Biochemist: What is the target, and where does the binder sit on it?

Structural biologist: It is a stage 0 sporulation protein A homolog from Clostridiaceae. The site spans a short strand, the loop before it and neighbouring helices, and a 63-residue minibinder meets it mainly through its own second helix. All structures and binding outcomes here are a model's in silico predictions, not measurements.

Biochemist: Here is the target sequence: MESLKFAIGDENKRNIGIIRNILVSRGHTISCEEDEGPSLMRKIRSLAPDFVIVSYNMPGMKGLEVARIAQQDKLAPVLLTADSTHDIFVGSMGNEYYPYIIKPISEVQLLSTIEFVYNSFIHLKTLEGEITELKSTLETRKLVERAKGILIDSYNMKEKDAFRYLQKRSMDECKPVIEIAKRIIEKSKNIK

And the starting binder: MNKEELETALREKVEELEIAVRSNPEEAQLIQQEIGSLLYAAQLQGLERQVRYFQRQVERVLN

In silico complex, binder last:
């Protein structure tokens, strides 16, 4: 696992110290340590940590609310810590699940849970990036095909020559083919 | 983890939880934490039916 920047929120400074020592021993860094929910939220927004660990019992703003905001706004993956099994429903309340561990903080459970949560979050982000790139590719293909049709129909080009023209213009002008295609489409509105 | 891996892992953990609840409360707690993490991953992938199904299975086992 790569080195990550962590934000830690816990009402008990002993727990903050335990978590910090475990994370630093594994090569991670700590962006902030807060003992109140509102101050933790401000730091999460300003420092953009890679991961948040927050106690359910945070004063001023409950840890579940911190987790909800961070997930809704896509700020960072969040791991809750809780005192008892009664708090276990924290992750199942409403229709949203948040990963958690029960205090006292176990190094093994902390590190394995962080790894799983982070990898799950990165996997989602990777898939979202691939979808965005595919959508961009499809849009480019659609506009290039329209531009080729215009070159064939309105400029009397053969199909193979229309494609070569687009490529040559893209190279000559050092612009993406989609921009050349857009310009041809826009000019065709003026020819008629 | 893909959908099939998550479903398999959730099924296995619920079975482990059912055994542990009867004999080893500390182990049951750890298994519940693992199930929570798996449900989070399933939620991220939009597997709403599976999340609701396994949530109900956990509730059944704990009662």
């Amino acid at each position: 696992m790569e080195s990550l920047k962590f934000a830690i929120g816990d009402e008990n400074k002993r727990n903050i110290g335990i978590i910090r020592n475990i994370l630093v021993s594994r090569g991670h860094t700590i962006s902030c340590e807060e003992d109140e929910g509102p101050s933790l939220m401000r730091k999460i927004r300003s420092l953009a940590p890679d991961f948040v660990i927050v106690s359910y019992n945070m004063p001023g703003m409950k840890g579940l609310e911190v987790a909800r905001i961070a997930q809704q706004d896509k700020l960072a993956p969040v791991l809750l810590t809780a005192d008892s099994t009664h708090d276990i429903f924290v992750g199942s309340m409403g229709n949203e699940y948040y990963p958690y561990i029960i205090k006292p903080i176990s190094e093994v459970q902390l590190l394995s849970t962080i790894e799983f949560v982070y990898n799950s979050f990165i996997h989602l982000k990777t898939l979202e990036g691939e979808i965005t790139e595919l959508k961009s590719t499809l849009e480019t293909r659609k506009l290039v095909e329209r531009a080729k049709g215009i070159l064939i129909d309105s400029y009397n080009m053969k199909e193979k020559d229309a494609f070569r023209y687009l490529q040559k213009r893209s190279m000559d002008e050092c612009k993406p083919v989609i921009e050349i295609a857009k310009r041809i489409i826009e000019k065709s509105k003026n020819i008629k | 983890m893909n959908k099939e891996e998550l479903e398999t892992a959730l099924r296995e953990k619920v079975e482990e939880l059912e055994i542990a609840v009867r004999s080893n409360p500390e182990e049951a707690q750890l298994i519940q934490q693992e199930i929570g993490s798996l449900l989070y991953a399933a939620q991220l992938q939009g597997l709403e039916r599976q999340v609701r199904y396994f949530q109900r299975q956990v509730e059944r086992v704990l009662n």

What does Q32L/Y40H do?

Structural biologist: The binder's Gln32 makes a backbone hydrogen bond to target Tyr100, and its Tyr40 rests against target Pro99 and Val117. Predicted binding is greatly reduced, and the binder has no reliable placement. Histidine may cover that nonpolar patch poorly, but the two mutations cannot be separated.

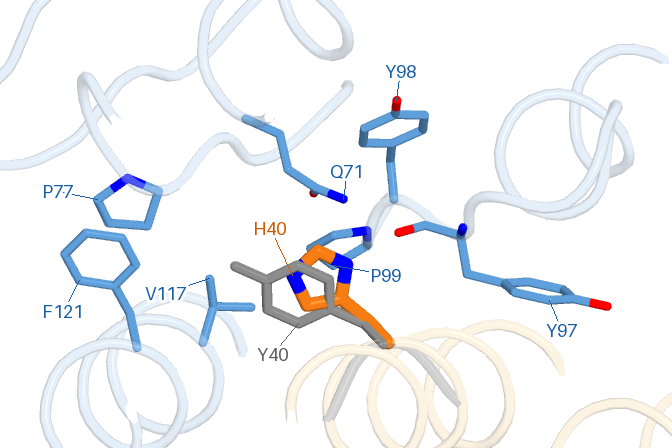
Y40H overlaid on the earlier pose, with the old side chain gray, the new one orange, and target residues including Pro99 and Val117 blue. Here and below, any dashes link polar atoms that lie close in one sampled model; a bond that most other predictions lack is treated as absent in the text.

Biochemist: And Y40W, changing that same tyrosine over the target's Pro99 and Val117?

Structural biologist: Predicted binding is essentially unchanged, so the starting design stays. Tryptophan keeps both contacts, adds target Tyr97, Tyr98 and Ser120, and hydrogen-bonds to Gln71. The contacts do not explain why this brings no gain.

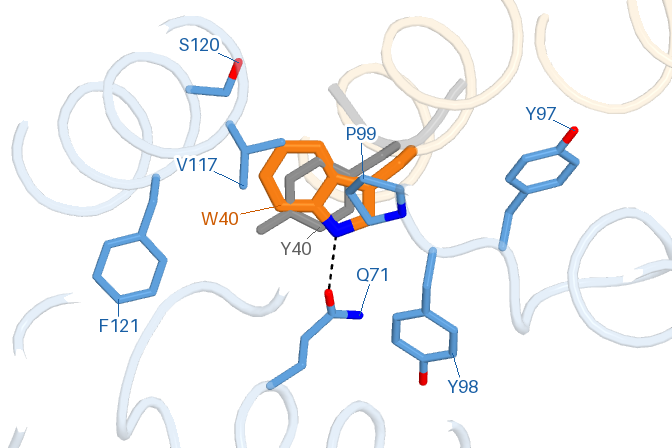
Y40W among target Gln71, Tyr97, Pro99 and Val117.

Biochemist: What about Q29W?

Structural biologist: Binder Gln29 lies against Ile102 on the target's strand. Predicted affinity falls sharply with tryptophan there. No dependable complex emerges, perhaps because the rigid ring does not fit where a flexible glutamine does.

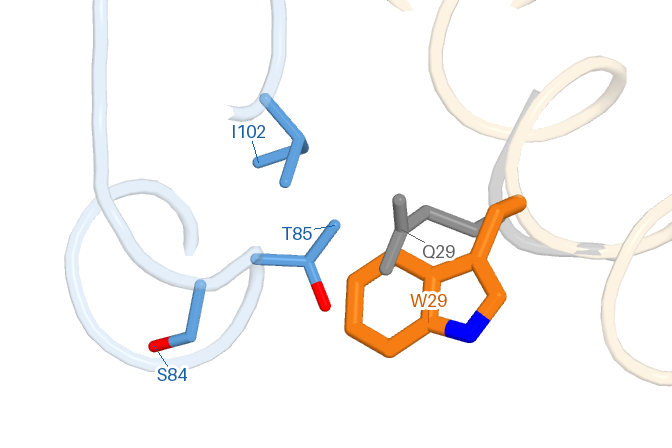
Q29W beside target Ser84, Thr85 and Ile102.

Biochemist: How does L38F/Q43A fare?

Structural biologist: Binder Leu38 touches target Phe116, while binder Gln43 meets the target loop at Glu96 and Tyr97, hydrogen-bonding to the latter's backbone. The pair scores far below the start, with its position uncertain. Alanine cannot make that bond and phenylalanine may crowd Phe116, so either could be responsible.

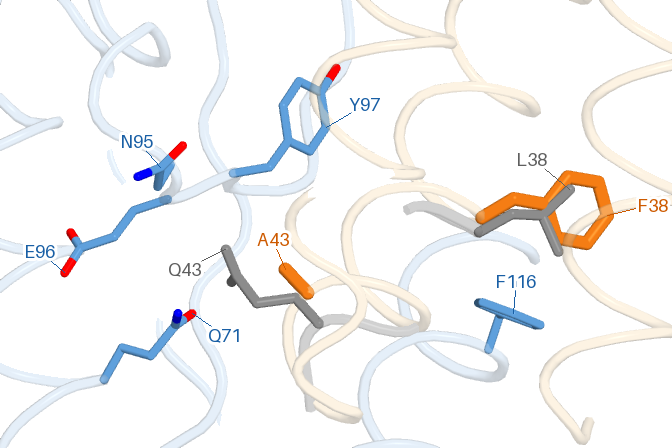
L38F/Q43A with target Glu96, Tyr97 and Phe116.

Biochemist: What happens with Q32F/Y40M?

Structural biologist: These again replace the residues that meet target Tyr100, Pro99 and Val117. Computed binding goes down steeply, leaving no trustworthy pose. Position 40 may need a broad aromatic ring, though the mutation at 32 clouds that reading.

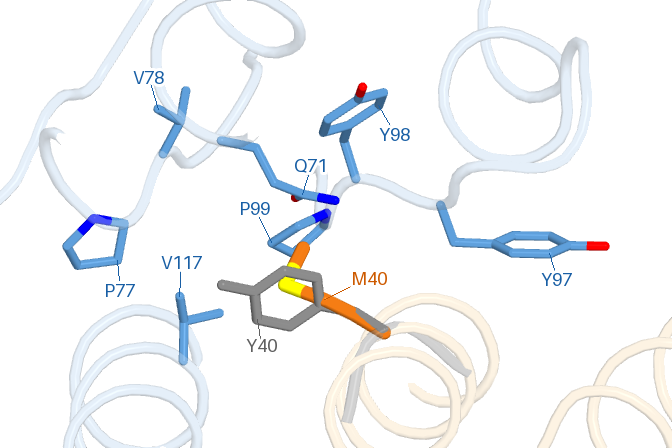
Y40M overlaid on the earlier pose, near target Tyr97, Pro99 and Val117.

Biochemist: And A41V?

Structural biologist: Binder Ala41 sits against Phe116 on a target helix. Predicted affinity is much lower with valine, and the binder cannot be placed with confidence. There may be room for only a methyl group, and valine's branching also suits helices less well.

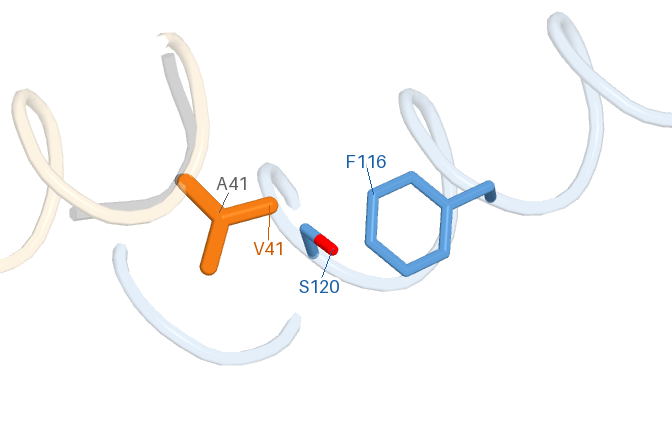
A41V next to target Phe116 and Ser120.

Biochemist: What does the L38I step show?

Structural biologist: Leu38 leans on that same target ring, Phe116. Predicted binding is reduced, though less drastically. Isoleucine only grazes the ring, suggesting that leucine's shape matters as well as its hydrophobicity.

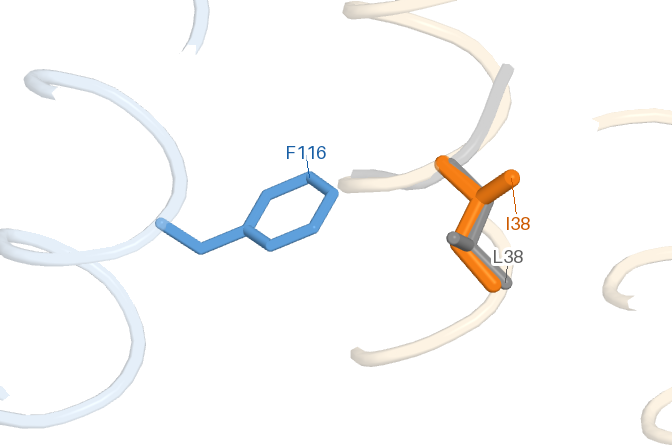
L38I beside target Phe116.

Biochemist: How about Q33K?

Structural biologist: Binder Gln33 lies along target Tyr100, Ile101 and Ile102, and hydrogen-bonds to the Ile102 backbone. The variant scores far below the start and has no convincing pose. An amide can both donate and accept hydrogen bonds at a strand's edge, whereas lysine only donates and would probably bury a charge.

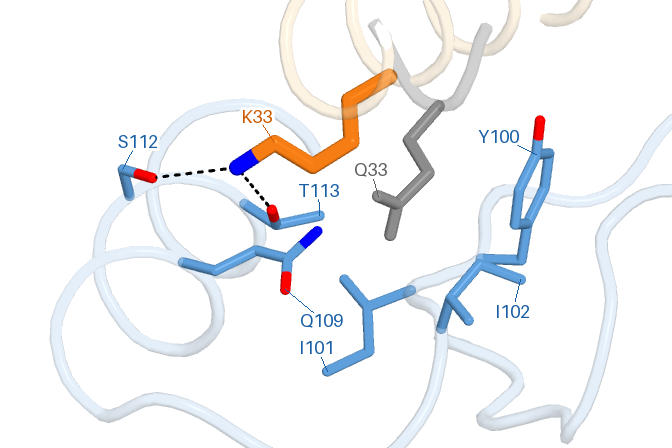
Q33K with target Tyr100, Ile101, Ile102 and Gln109.

Biochemist: What comes of Y40W/Q55D?

Structural biologist: Tyr40 covers target Pro99 and Val117, and Gln55, on the binder's third helix, touches target Tyr97. Predicted affinity rises, making this the best design so far, and both mutations carry forward.

Trp40 repeats its earlier contacts, and Asp55 adds a hydrogen bond to Tyr97 while still lying against it. Binder Met1 loses contact with target Phe116, as does binder Leu44 with target Ser120. Since Y40W alone is neutral, Asp55 probably supplies the gain, though it may need the tryptophan alongside.

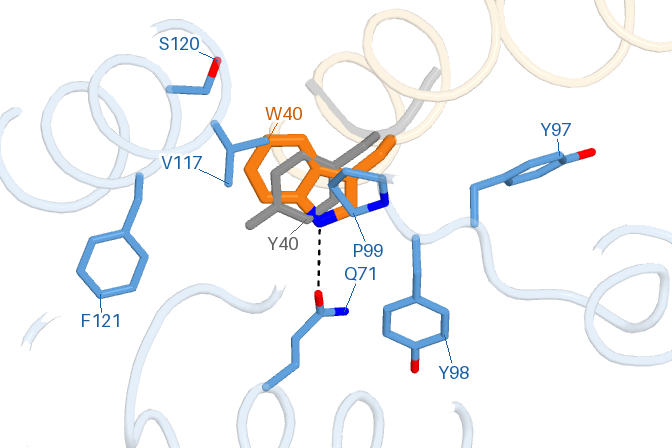
Y40W with target Gln71, Tyr97, Tyr98, Pro99 and Ser120.

Biochemist: On that background, what does G36Q do?

Structural biologist: Binder Gly36 scarcely reaches target Tyr100. With glutamine, predicted binding is improved, and the mutation is kept. The new side chain lies against both Tyr97 and Tyr100 of the target, plausibly filling a gap. Replacing glycine may also steady the helix.

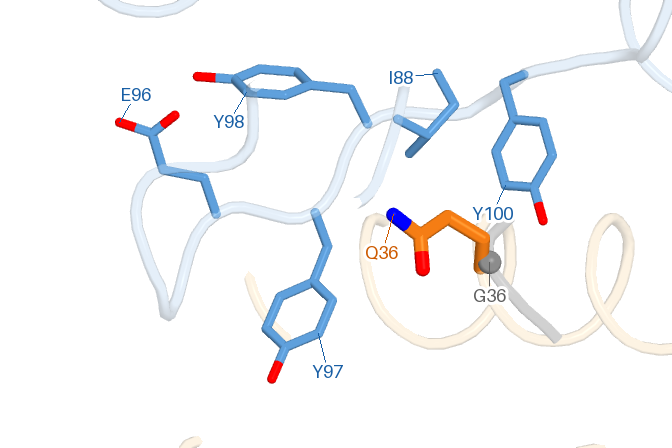
G36Q near target Ile88, Tyr97 and Tyr100.

Biochemist: And Q36R, replacing the glutamine that now touches those two tyrosines?

Structural biologist: It scores about level with the best design so far, so Gln36 stays. Arginine keeps both tyrosine contacts, reaches target Phe89 and hydrogen-bonds to the backbone of target Glu96. The cost of immobilizing a long, charged side chain may offset those additions.

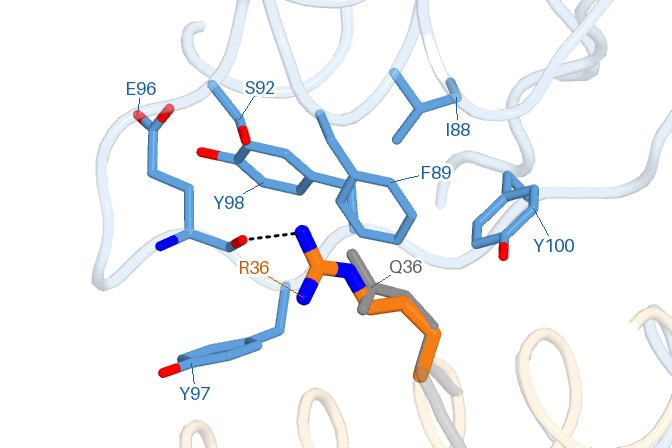
Q36R among target Phe89, Glu96, Tyr97 and Tyr100.

Biochemist: What about L30W?

Structural biologist: At this stage binder Leu30 only brushes target Gln109. Computed binding goes up, and Trp30 joins the best design so far. Its ring settles against Gln109, although binder Gln33 loses a hydrogen bond to that residue. The broader packing surface presumably outweighs the loss.

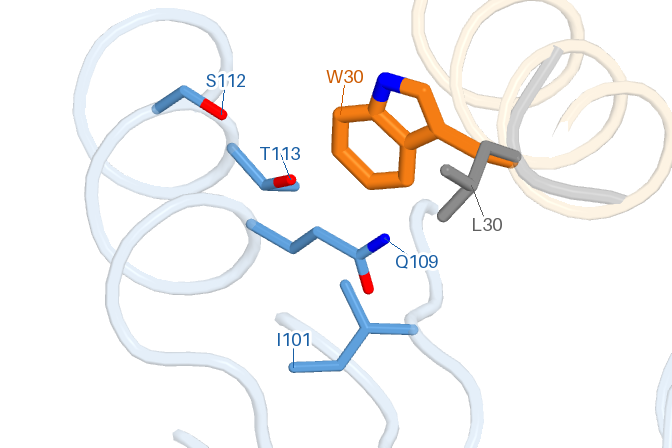
L30W with target Ile101, Gln109, Ser112 and Thr113.

Biochemist: How does L44M compare?

Structural biologist: Binder Leu44 contacts target Gln71 and Leu124. Predicted affinity is about the same, and leucine is retained. Methionine touches the same residues, so a similarly sized nonpolar side chain seems to serve equally well.

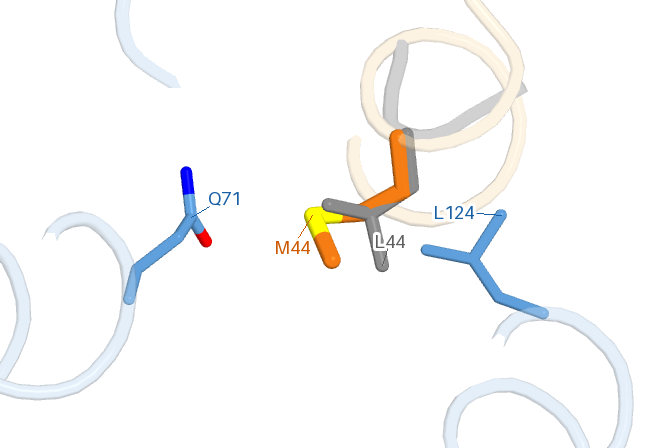
L44M beside target Gln71 and Leu124.

Biochemist: What is the effect of Q36G/L44D?

Structural biologist: Gln36 meets the target's Tyr97 and Tyr100, and Leu44 its Gln71 and Leu124. Predicted affinity falls a long way, with no reliable arrangement of the complex. Earlier designs dock with glycine at 36, which casts suspicion on a negative charge beside Leu124, but this step does not isolate it.

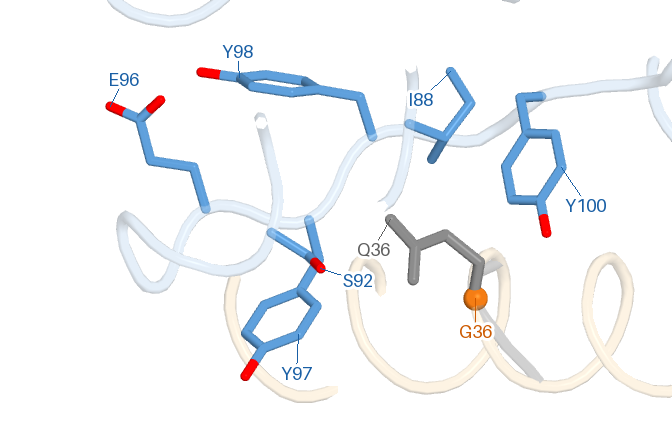
Q36G overlaid on the earlier pose, near target Tyr97 and Tyr100.

Biochemist: And L38W/L39I?

Structural biologist: The binder's Leu38 and Leu39 rest on target Phe116 and Tyr97, respectively. This pair scores far below the best design so far. Both replacements still touch the same partners, so the contacts do not explain the drop. Tryptophan's bulk or isoleucine's branching could be straining the fit.

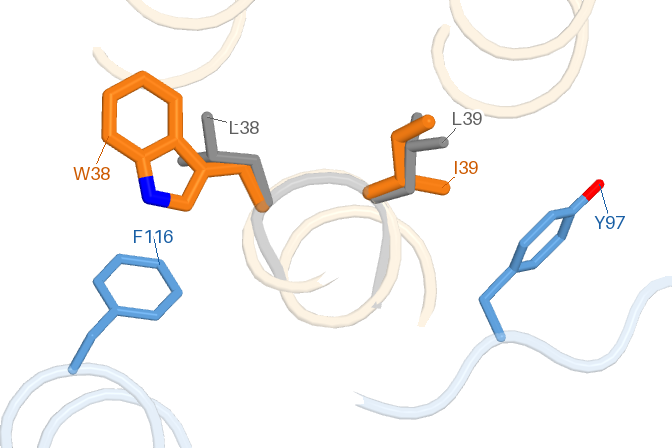
L38W/L39I with target Tyr97 and Phe116.

Biochemist: What does Q33L/L44N give?

Structural biologist: Gln33 lines the target strand and bonds to its backbone at Ile102, while Leu44 touches target Gln71 and Leu124. Predicted binding is severely reduced, and no credible pose remains. Leucine cannot form that side-chain hydrogen bond, and asparagine offers less nonpolar surface. Either or both may matter.

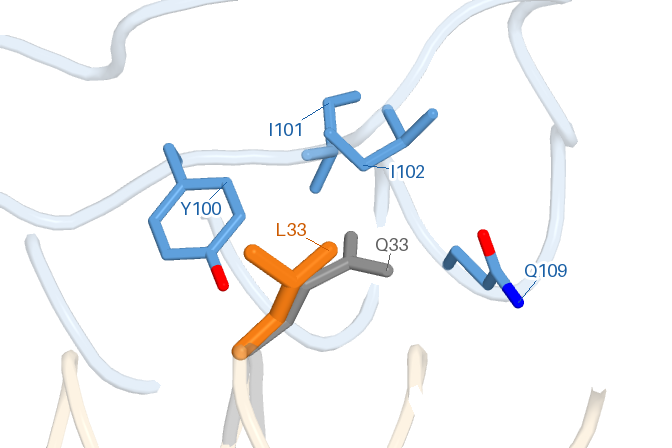
Q33L overlaid on the earlier pose, beside target Tyr100, Ile101 and Ile102.

Biochemist: How about W40T?

Structural biologist: Binder Trp40 hydrogen-bonds to target Gln71 and contacts Tyr97, Tyr98, Pro99, Val117 and Ser120. Computed binding goes down sharply, and the binder's placement becomes uncertain. Threonine is probably too small for a space that tyrosine or tryptophan can fill.

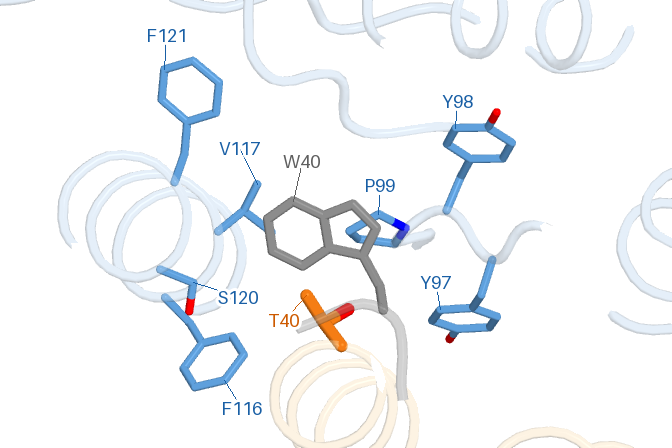
W40T among target Tyr97, Tyr98, Pro99, Val117 and Ser120.

Biochemist: Which design is best overall?

Structural biologist: The one carrying L30W/G36Q/Y40W/Q55D. Its predicted affinity is far higher than the starting design's, and its interface is confidently modelled. Its sequence is: MNKEELETALREKVEELEIAVRSNPEEAQWIQQEIQSLLWAAQLQGLERQVRYFDRQVERVLN

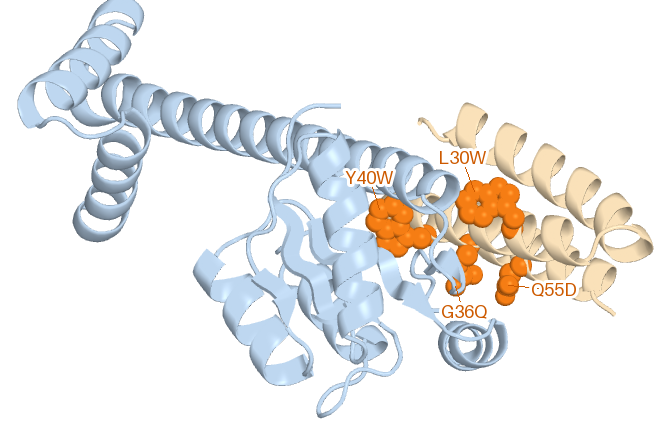
The final complex, with the target pale blue, the binder pale orange and the L30W/G36Q/Y40W/Q55D side chains as orange spheres.

Biochemist: So what does this target want from a binder?

Structural biologist: The predictions favor a helix with a large aromatic residue at position 40, tyrosine or tryptophan, over target Pro99 and Val117. Along the target strand they favor glutamines at binder positions 29 and 33, the latter bonding to the Ile102 backbone, with the binder's Trp30 nearby against target Gln109. Target Phe116 is best matched by leucine at 38 and a small alanine at 41.

Around target Tyr97, the favored binder supplies Leu39, a backbone-bonding Gln43, glutamine or arginine at 36, and a hydrogen-bonding aspartate at 55, seen only together with Trp40. Leucine or methionine at 44 suits target Leu124.

The predictions argue against tryptophan at 29, lysine at 33, beta-branched residues at 38 or 41, and a small side chain at 40. Short polar residues at 44 and hydrophobic replacements at 32 also look unfavorable, although that evidence comes only from paired mutations. Extra contacts alone do not guarantee better predicted binding.